Engineer: The target is the 4-fold beta flower protein from Alphaproteobacteria.

Target sequence: MAISEPLYDRAGRVIAFLLNGDRIISRNGANVAWLRNGSVYNYSGQHLGWWEGDHVRDRNGALMYWQRGASTGLIHPIPQIPPIPPIPPIPPIKPIPAIPPIKPIRRLSWSDSSLPGL

Starting nanobody, numbered sequentially along its chain: QVQLVESGGGLVQAGGSLRLSCAASRRLDDIKSVAWFRQAPGKEREFVAKIWIRSEYKTYGDSVKGRFTISRDNAEYLVYLQMDSLKPEDTAVYYCAARLYGQVYYGEEENLYWGQGTQVTVSS

The predicted pose of the binder on its target:
Amino acid sequence: MAISEPLYDRAGRVIAFLLNGDRIISRNGANVAWLRNGSVYNYSGQHLGWWEGDHVRDRNGALMYWQRGASTGLIHPIPQIPPIPPIPPIPPIKPIPAIPPIKPIRRLSWSDSSLPGL
Amino acid sequence: QVQLVESGGGLVQAGGSLRLSCAASRRLDDIKSVAWFRQAPGKEREFVAKIWIRSEYKTYGDSVKGRFTISRDNAEYLVYLQMDSLKPEDTAVYYCAARLYGQVYYGEEENLYWGQGTQVTVSS
Repeated sequence: MAISEPLYDRAGRVIAFLLNGDRIISRNGANVAWLRNGSVYNYSGQHLGWWEGDHVRDRNGALMYWQRGASTGLIHPIPQIPPIPPIPPIPPIKPIPAIPPIKPIRRLSWSDSSLPGL
Repeated sequence: QVQLVESGGGLVQAGGSLRLSCAASRRLDDIKSVAWFRQAPGKEREFVAKIWIRSEYKTYGDSVKGRFTISRDNAEYLVYLQMDSLKPEDTAVYYCAARLYGQVYYGEEENLYWGQGTQVTVSS
């Protein structure tokens, strides 16, 4: 059974869903990114940021998206009531991922960026 | 619902090793995360290690980093805590706890399903 969990942005809006714990999909059901070993990759194999178990950070360690209950060091807004998640799309073939950079110290700030496609 | 049963506790000399097991009543892929906590008499419960099952992302408490390793088995029902270089201050009751998908919570320890615990005693 597919499991979809909301990902919240800096405004507490549901920006995406985490499908089956390891794939980020858009609200419209597009494949956005996949998770491996604490890293976030697109389907070209480019490193986009960091997965820390229950939140996403950009390449510089600033917070992008969070799940309820995440310990991020930031004050979270009131989260939106999640909409019905989209039908799970067919997963793309995963490319060879880029070697991730050195992981930065986490920042106590919100990212100014979004993952492409969100 | 999930039931958890810890095993593998016991008496060990300082510098020794011990492996704890957390047996789940359901497949691990249906569980969001499993964590180990410990509590010594008269002390507050302390976070030890956590694994998010599907992404296999892992975190450790500062006091155990480099000595303890959390993992899951290939049979999809067991989470392990490998404890190396044990010290007397590691003496505690060790608990595993699970978070399921779809739970509403506001704190890290809220709405966890807890095992009954297993005693670890490290003698000097």

Analyst: Every structure and binding outcome here is computed, and none is measured.

Engineer: After p.Glu108Gly in the binder, is it predicted to attach better than before?

Analyst: No, it is predicted to attach less well. Glu108 in CDR3 only grazes the target's Gly69 and Ser71, and glycine makes no lasting contact. So little is lost that the contacts hardly explain it, though glycine may loosen the loop. The starting design remains the running best.

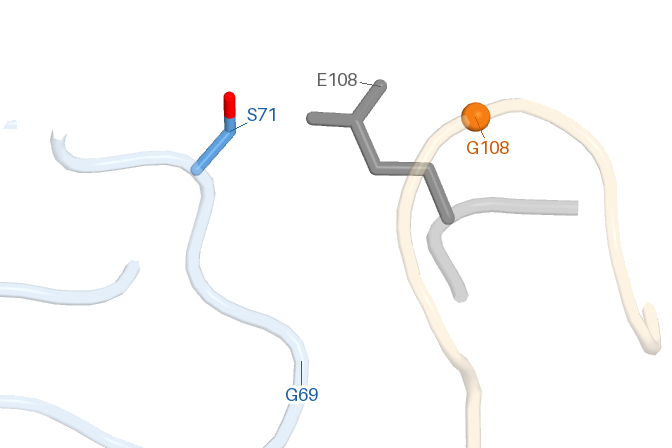
The p.Glu108Gly site near Gly69 and Ser71, with the old side chain gray, the new residue orange and target residues blue. Only one of the repeated predictions is pictured each time, with dashes for its possible hydrogen bonds; the description keeps to bonds found in a majority of the models.

Engineer: Does the p.Ser55Ala mutant lose affinity for the target?

Analyst: No, predicted affinity is about preserved. Ser55 in CDR2 hydrogen bonds to the target's Trp51, whereas alanine forms a backbone-to-backbone hydrogen bond with Asn37. The binder's Arg54 also gains contact with target Asp22, and its Tyr101 with target Asn20. The serine hydroxyl seems dispensable, but with no clear gain, Ser55 stays.

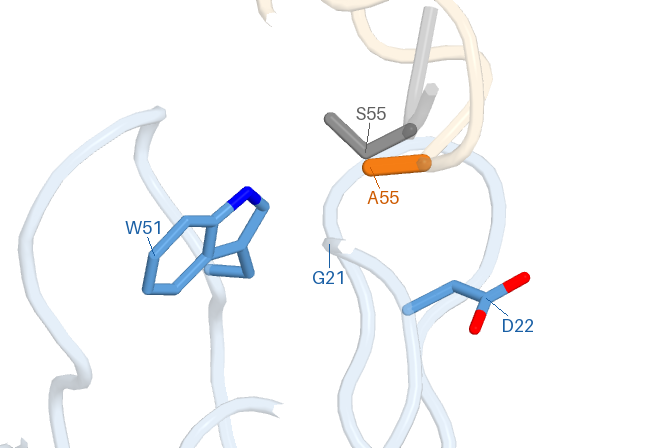
The p.Ser55Ala substitution beside target Gly21, Asp22 and Trp51.

Engineer: With p.Ser55Arg, would you expect a stronger or weaker binder?

Analyst: Much weaker, by prediction. Serine's hydrogen bond to the target's Trp51 gives way to a complex that cannot be modelled reliably. A long, charged side chain probably fits poorly where serine and alanine sit comfortably.

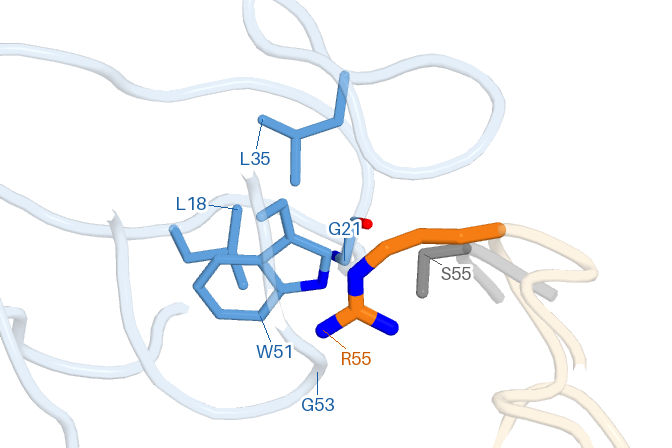
The p.Ser55Arg substitution near target Gly21, Leu35 and Trp51.

Engineer: Does p.Arg54Ser undermine what the running best does well?

Analyst: No, it builds on it, with better predicted binding. Arg54 in CDR2 hydrogen bonds to the target's Asn20 and rests against Asn20 and Gly21. Serine bonds to the Asn20 backbone, lies against Gly21 and Asp22, and hydrogen bonds to Asp22 too. A short polar side chain may let the loop nestle closer to this turn. This mutant becomes the running best.

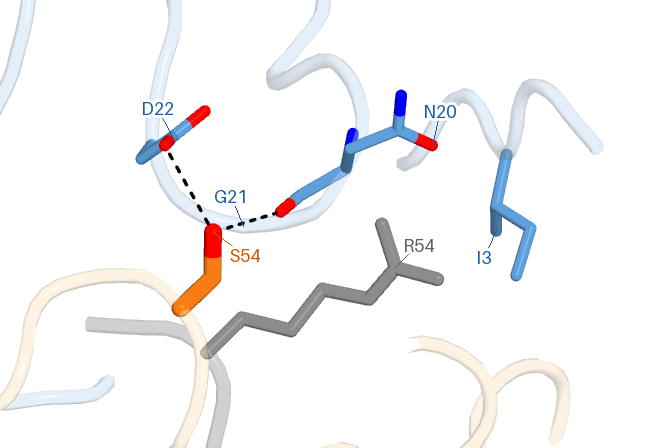
The p.Arg54Ser substitution beside target Asn20, Gly21 and Asp22.

Engineer: Does the binder attach better after p.Tyr57Phe?

Analyst: No, it is predicted to attach far less well. Tyr57 in CDR2 lies across the target's Gly38, Trp51, Glu52 and Gly53, while phenylalanine yields no trustworthy placement. Only the hydroxyl is removed, so it appears to matter, although no hydrogen bond from it shows up to explain why.

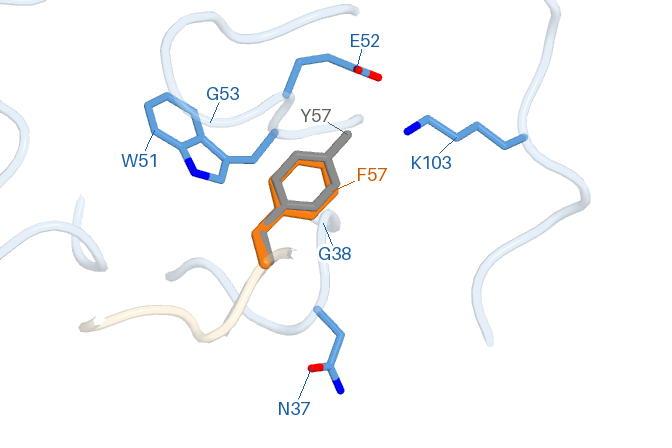
The p.Tyr57Phe substitution among target Gly38, Trp51, Glu52 and Gly53.

Engineer: Is affinity lost with p.Tyr101Arg?

Analyst: Yes, predicted affinity falls sharply. Tyr101 in CDR3 presses against the target's Ile3, Glu5 and Gly21. Arginine could in principle pair with Glu5, yet no dependable complex emerges. The broad ring probably offers more here than a complementary charge.

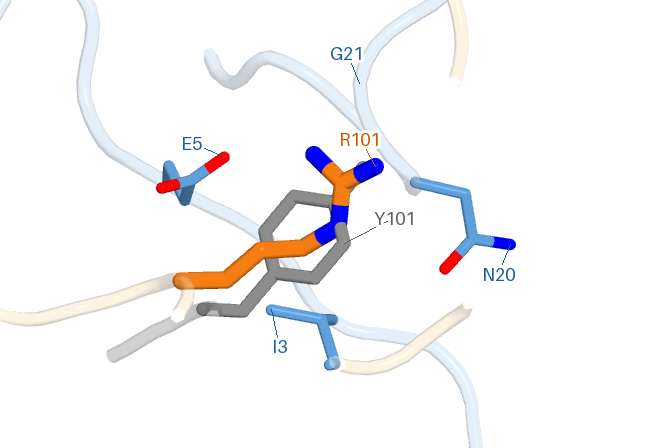
The p.Tyr101Arg substitution near target Ile3, Glu5 and Gly21.

Engineer: Would p.Ser54Thr make a stronger or weaker binder?

Analyst: A far weaker one is predicted. Ser54 hydrogen bonds to the target's Asp22 and Asn20 backbone, and with threonine the binding arrangement becomes uncertain. The hydroxyl survives, but the added methyl branches close to the backbone and may crowd the turn. Ser54 stays.

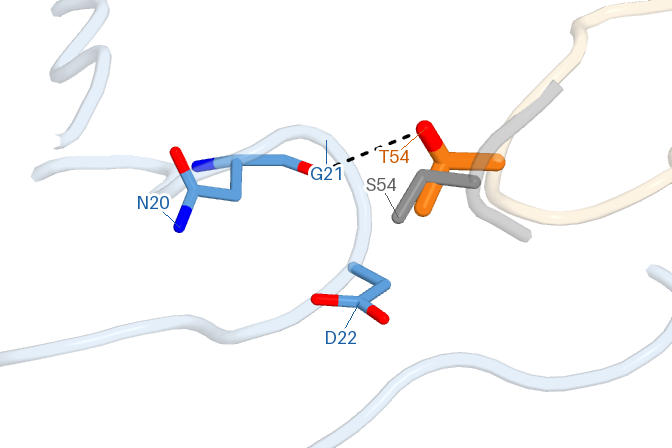
The p.Ser54Thr substitution beside target Asn20, Gly21 and Asp22.

Engineer: Does p.Tyr57Val undermine the running best?

Analyst: Yes, severely, in the predictions. Tyrosine's coverage of the target's Gly38 and Trp51 through Gly53 is replaced by no credible docking at all. Valine lacks both the ring and the hydroxyl, and is probably too short to span that patch.

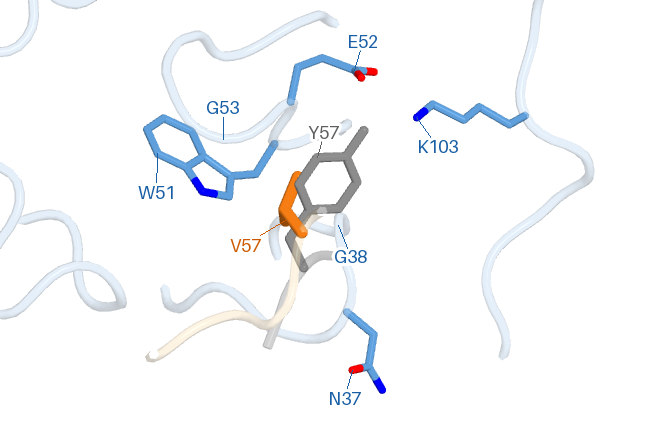
The p.Tyr57Val substitution among target Gly38, Trp51, Glu52 and Gly53.

Engineer: Does attachment improve after p.Tyr105Ser?

Analyst: Yes, it is predicted to attach far better. In the running best, Tyr105 in CDR3 merely brushes the target's Gly69, and serine does the same. The binder even loses hydrogen bonds from its Lys32 to target Gln67 and from its Ser54 to target Asp22. The contacts therefore don't explain the gain, though shedding a bulky, underused ring may help CDR3 settle. This becomes the running best, carrying Ser54 and Ser105.

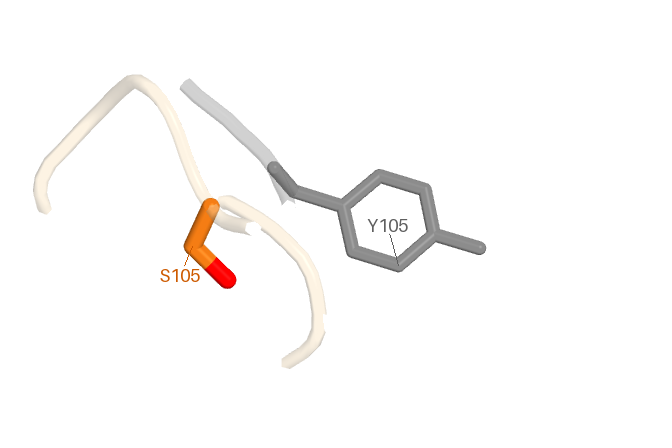
The p.Tyr105Ser substitution, with no target residue close enough to be drawn.

Engineer: Does the p.Tyr57Ile mutant lose affinity?

Analyst: Yes, a great deal of predicted affinity is lost. Tyr57 still covers the target's Gly38, Trp51, Glu52 and Gly53, whereas isoleucine leaves the binder without a reliable position. Hydrophobic bulk seems a poor substitute for a flat ring with a polar tip.

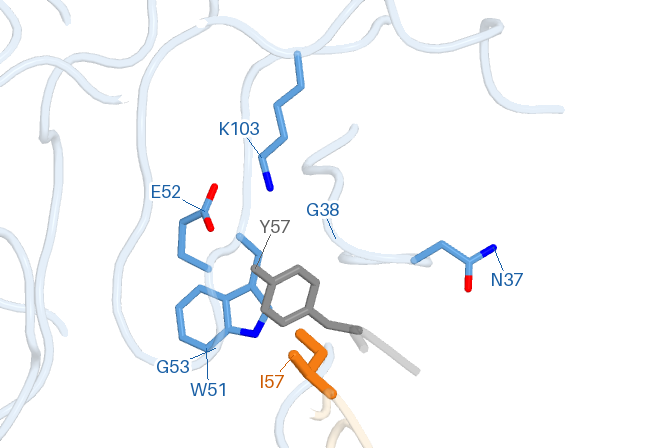
The p.Tyr57Ile substitution among target Gly38, Trp51, Glu52 and Gly53.

Engineer: Would you call p.Tyr57Met stronger or weaker?

Analyst: Much weaker, as modelled. Methionine is longer and more flexible, but no convincing complex forms in place of tyrosine's packing around the target's Trp51. Together with phenylalanine, valine and isoleucine, it suggests that the site needs tyrosine's combination of shape and polarity.

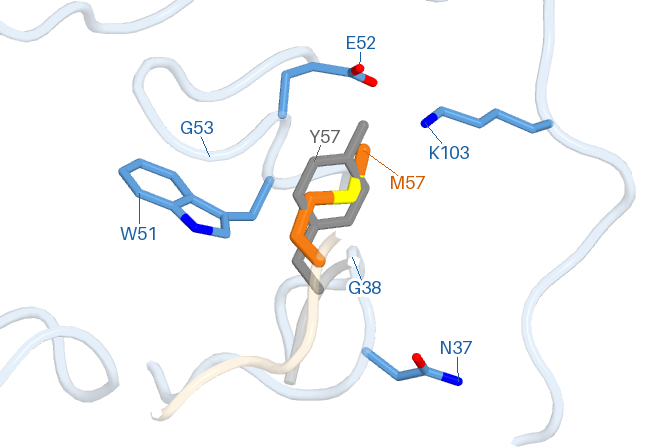
The p.Tyr57Met substitution among target Gly38, Trp51, Glu52 and Gly53.

Engineer: Does p.Ser54Tyr undercut the running best?

Analyst: Yes, it is predicted to undercut it heavily. Ser54 bonds to the target's Asn20 backbone and sits against Gly21 and Asp22, while tyrosine gives no settled binding mode. Size alone is an unlikely explanation, since the original arginine is accommodated. Arginine may bend aside where a rigid ring or threonine's branch cannot.

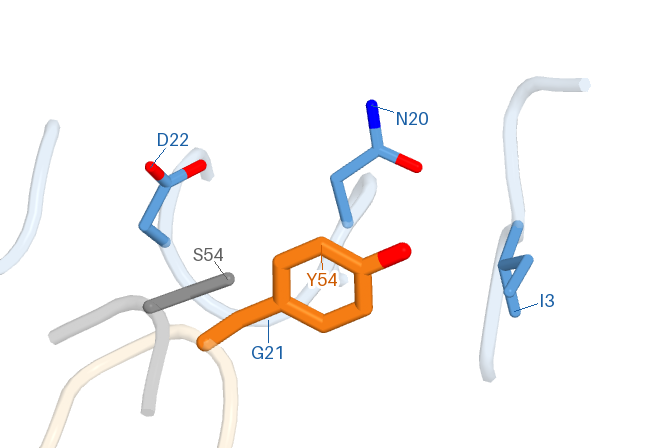
The p.Ser54Tyr substitution beside target Asn20, Gly21 and Asp22.

Engineer: Does the binder attach better with p.Ser55Gln?

Analyst: No, predicted attachment is far poorer. In the running best, Ser55 makes a backbone hydrogen bond with the target's Asn37. Glutamine keeps it, bonds to the Gly21 backbone and touches Gly21, Leu35 and Trp51. The binder's Lys32, Ser54 and Tyr101 also gain hydrogen bonds, to target Gln67 and the backbones of Gly21 and Asn20, respectively. These additions don't account for the decline, but fitting a larger side chain here may carry a cost.

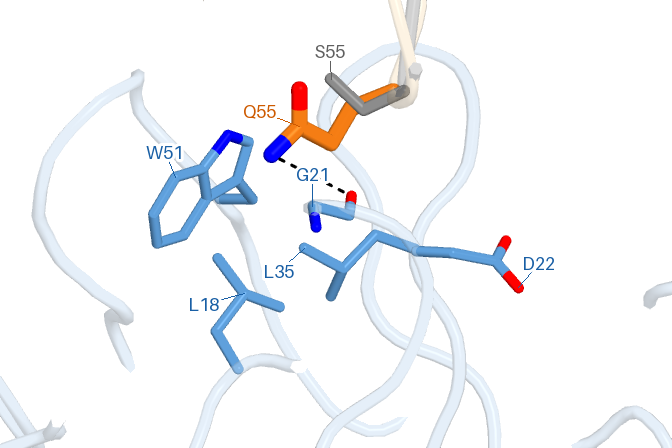
The p.Ser55Gln substitution near target Gly21, Leu35 and Trp51.

Engineer: Does p.Ser55Arg lose affinity now that Ser54 and Ser105 are present?

Analyst: Yes, the predicted loss is again large. Serine's backbone link to the target's Asn37 gives way to an unresolved complex. Arginine fares poorly in both backgrounds, consistent with limited room at this position.

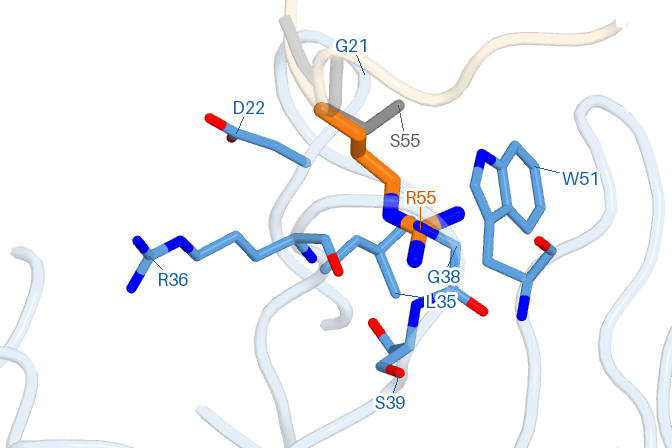
The p.Ser55Arg mutant laid onto the earlier design's pose, near target Leu35, Arg36 and Trp51.

Engineer: Is a stronger or weaker binder expected from p.Tyr101His?

Analyst: A much weaker one is expected. Tyr101 lies against the target's Ile3 and Glu5, while histidine keeps the Ile3 contact and hydrogen bonds to Glu5. The binder's Gly102 backbone also bonds to Glu5, and its Ser55 meets target Leu35. The new bonds apparently fail to replace the packing of the larger ring.

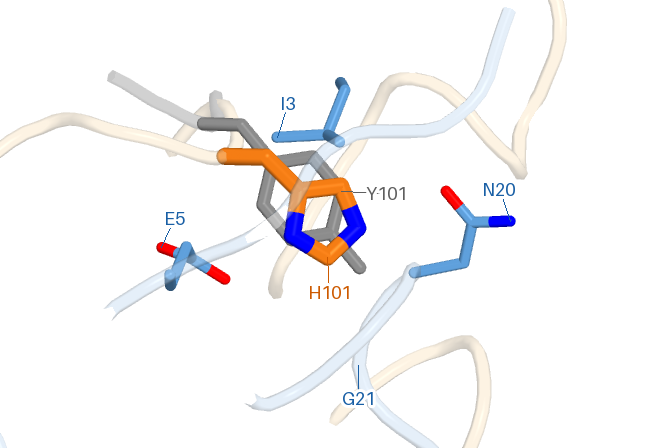
The p.Tyr101His substitution near target Ile3 and Glu5.

Engineer: Does p.Ser55Thr undermine the running best?

Analyst: Yes, greatly, according to the prediction. Serine pairs its backbone with the target's Asn37, but the threonine mutant cannot be placed with any certainty. Even an extra methyl seems too much, fitting the pattern that only serine and alanine are tolerated among the residues tried.

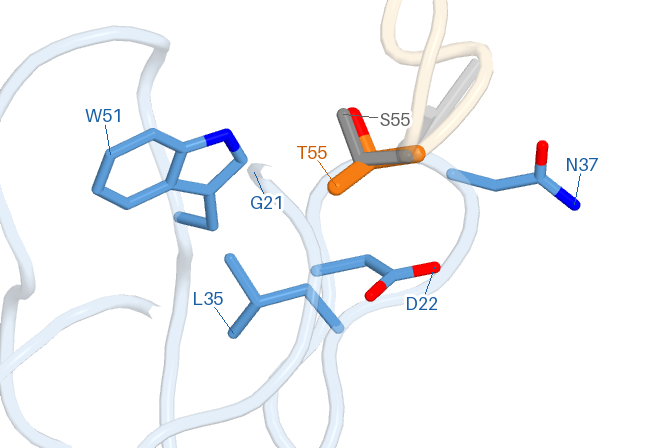
The p.Ser55Thr mutant laid onto the earlier design's pose, near target Leu35, Asn37 and Trp51.

Engineer: After p.Tyr101Asn, does the binder attach better?

Analyst: No, it is predicted to attach much less well. Tyrosine rests on the target's Ile3 and Glu5, and asparagine produces no believable complex. Like arginine and histidine, it can donate hydrogen bonds but lacks tyrosine's broad surface, which is probably what counts.

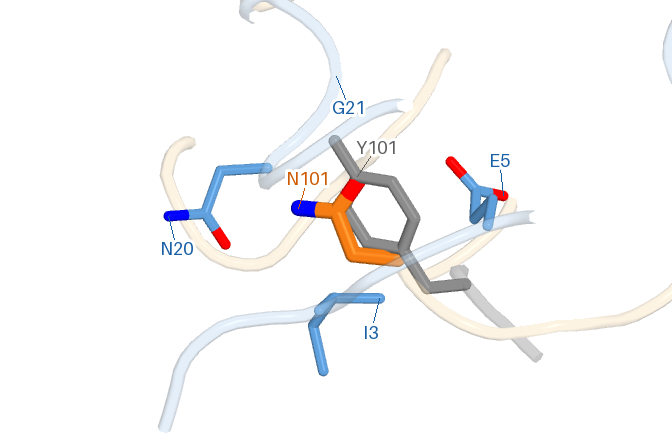
The p.Tyr101Asn substitution near target Ile3 and Glu5.

Engineer: Does the p.Val104Gln mutant lose affinity?

Analyst: Yes, predicted affinity drops steeply. Val104 in CDR3 leans against the target's Arg68, whereas glutamine leaves the binder's placement in doubt. A compact nonpolar group may suit arginine's hydrocarbon stem, or support the loop's shape, better than a flexible amide.

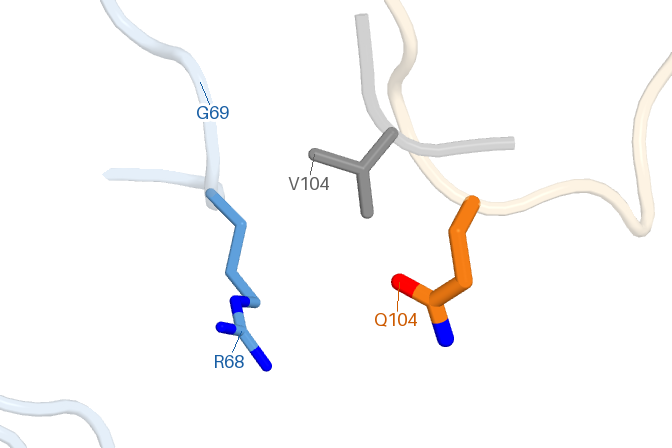
The p.Val104Gln substitution near target Arg68 and Gly69.

Engineer: Which design is best overall?

Analyst: The one carrying p.Arg54Ser and p.Tyr105Ser. It is predicted to bind far better than the starting design, and its interface is modelled with confidence.

Its sequence: QVQLVESGGGLVQAGGSLRLSCAASRRLDDIKSVAWFRQAPGKEREFVAKIWISSEYKTYGDSVKGRFTISRDNAEYLVYLQMDSLKPEDTAVYYCAARLYGQVSYGEEENLYWGQGTQVTVSS

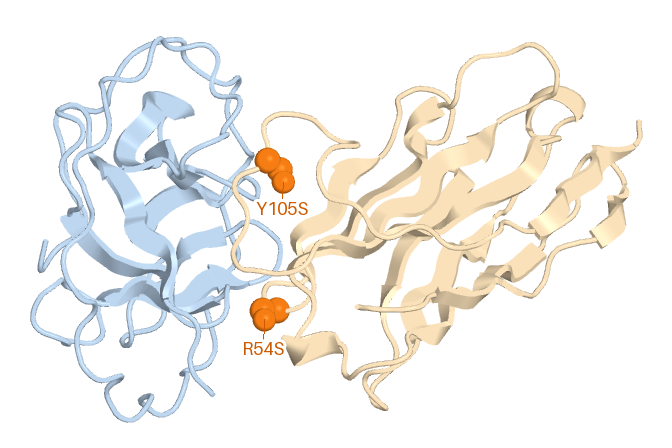
The whole final complex, with the target pale blue, the binder pale orange and the side chains that differ from the start as orange spheres.

Engineer: What does this target want from a binder?

Analyst: In the binder's CDR2, the predictions favor Tyr57 across the target's Gly38 and Trp51 through Gly53, Ser54 against the target's Asn20 to Asp22 turn, and a very small residue at 55, whose backbone meets target Asn37. In CDR3, they favor Tyr101 on target Ile3 and Glu5, Val104 on target Arg68, and serine over tyrosine at 105.

The binder's Lys32 in CDR1 forms a salt bridge with target Glu5, its Trp52 packs against and hydrogen bonds to target Gly53, and its Tyr106 rests on target Gly69, though no substitution tests these.

The predictions disfavor branching or a ring at binder position 54, anything larger than serine at 55, the tested replacements for Tyr57 and Tyr101, glutamine at 104 and glycine at 108. Close fit appears to matter more here than extra hydrogen bonds.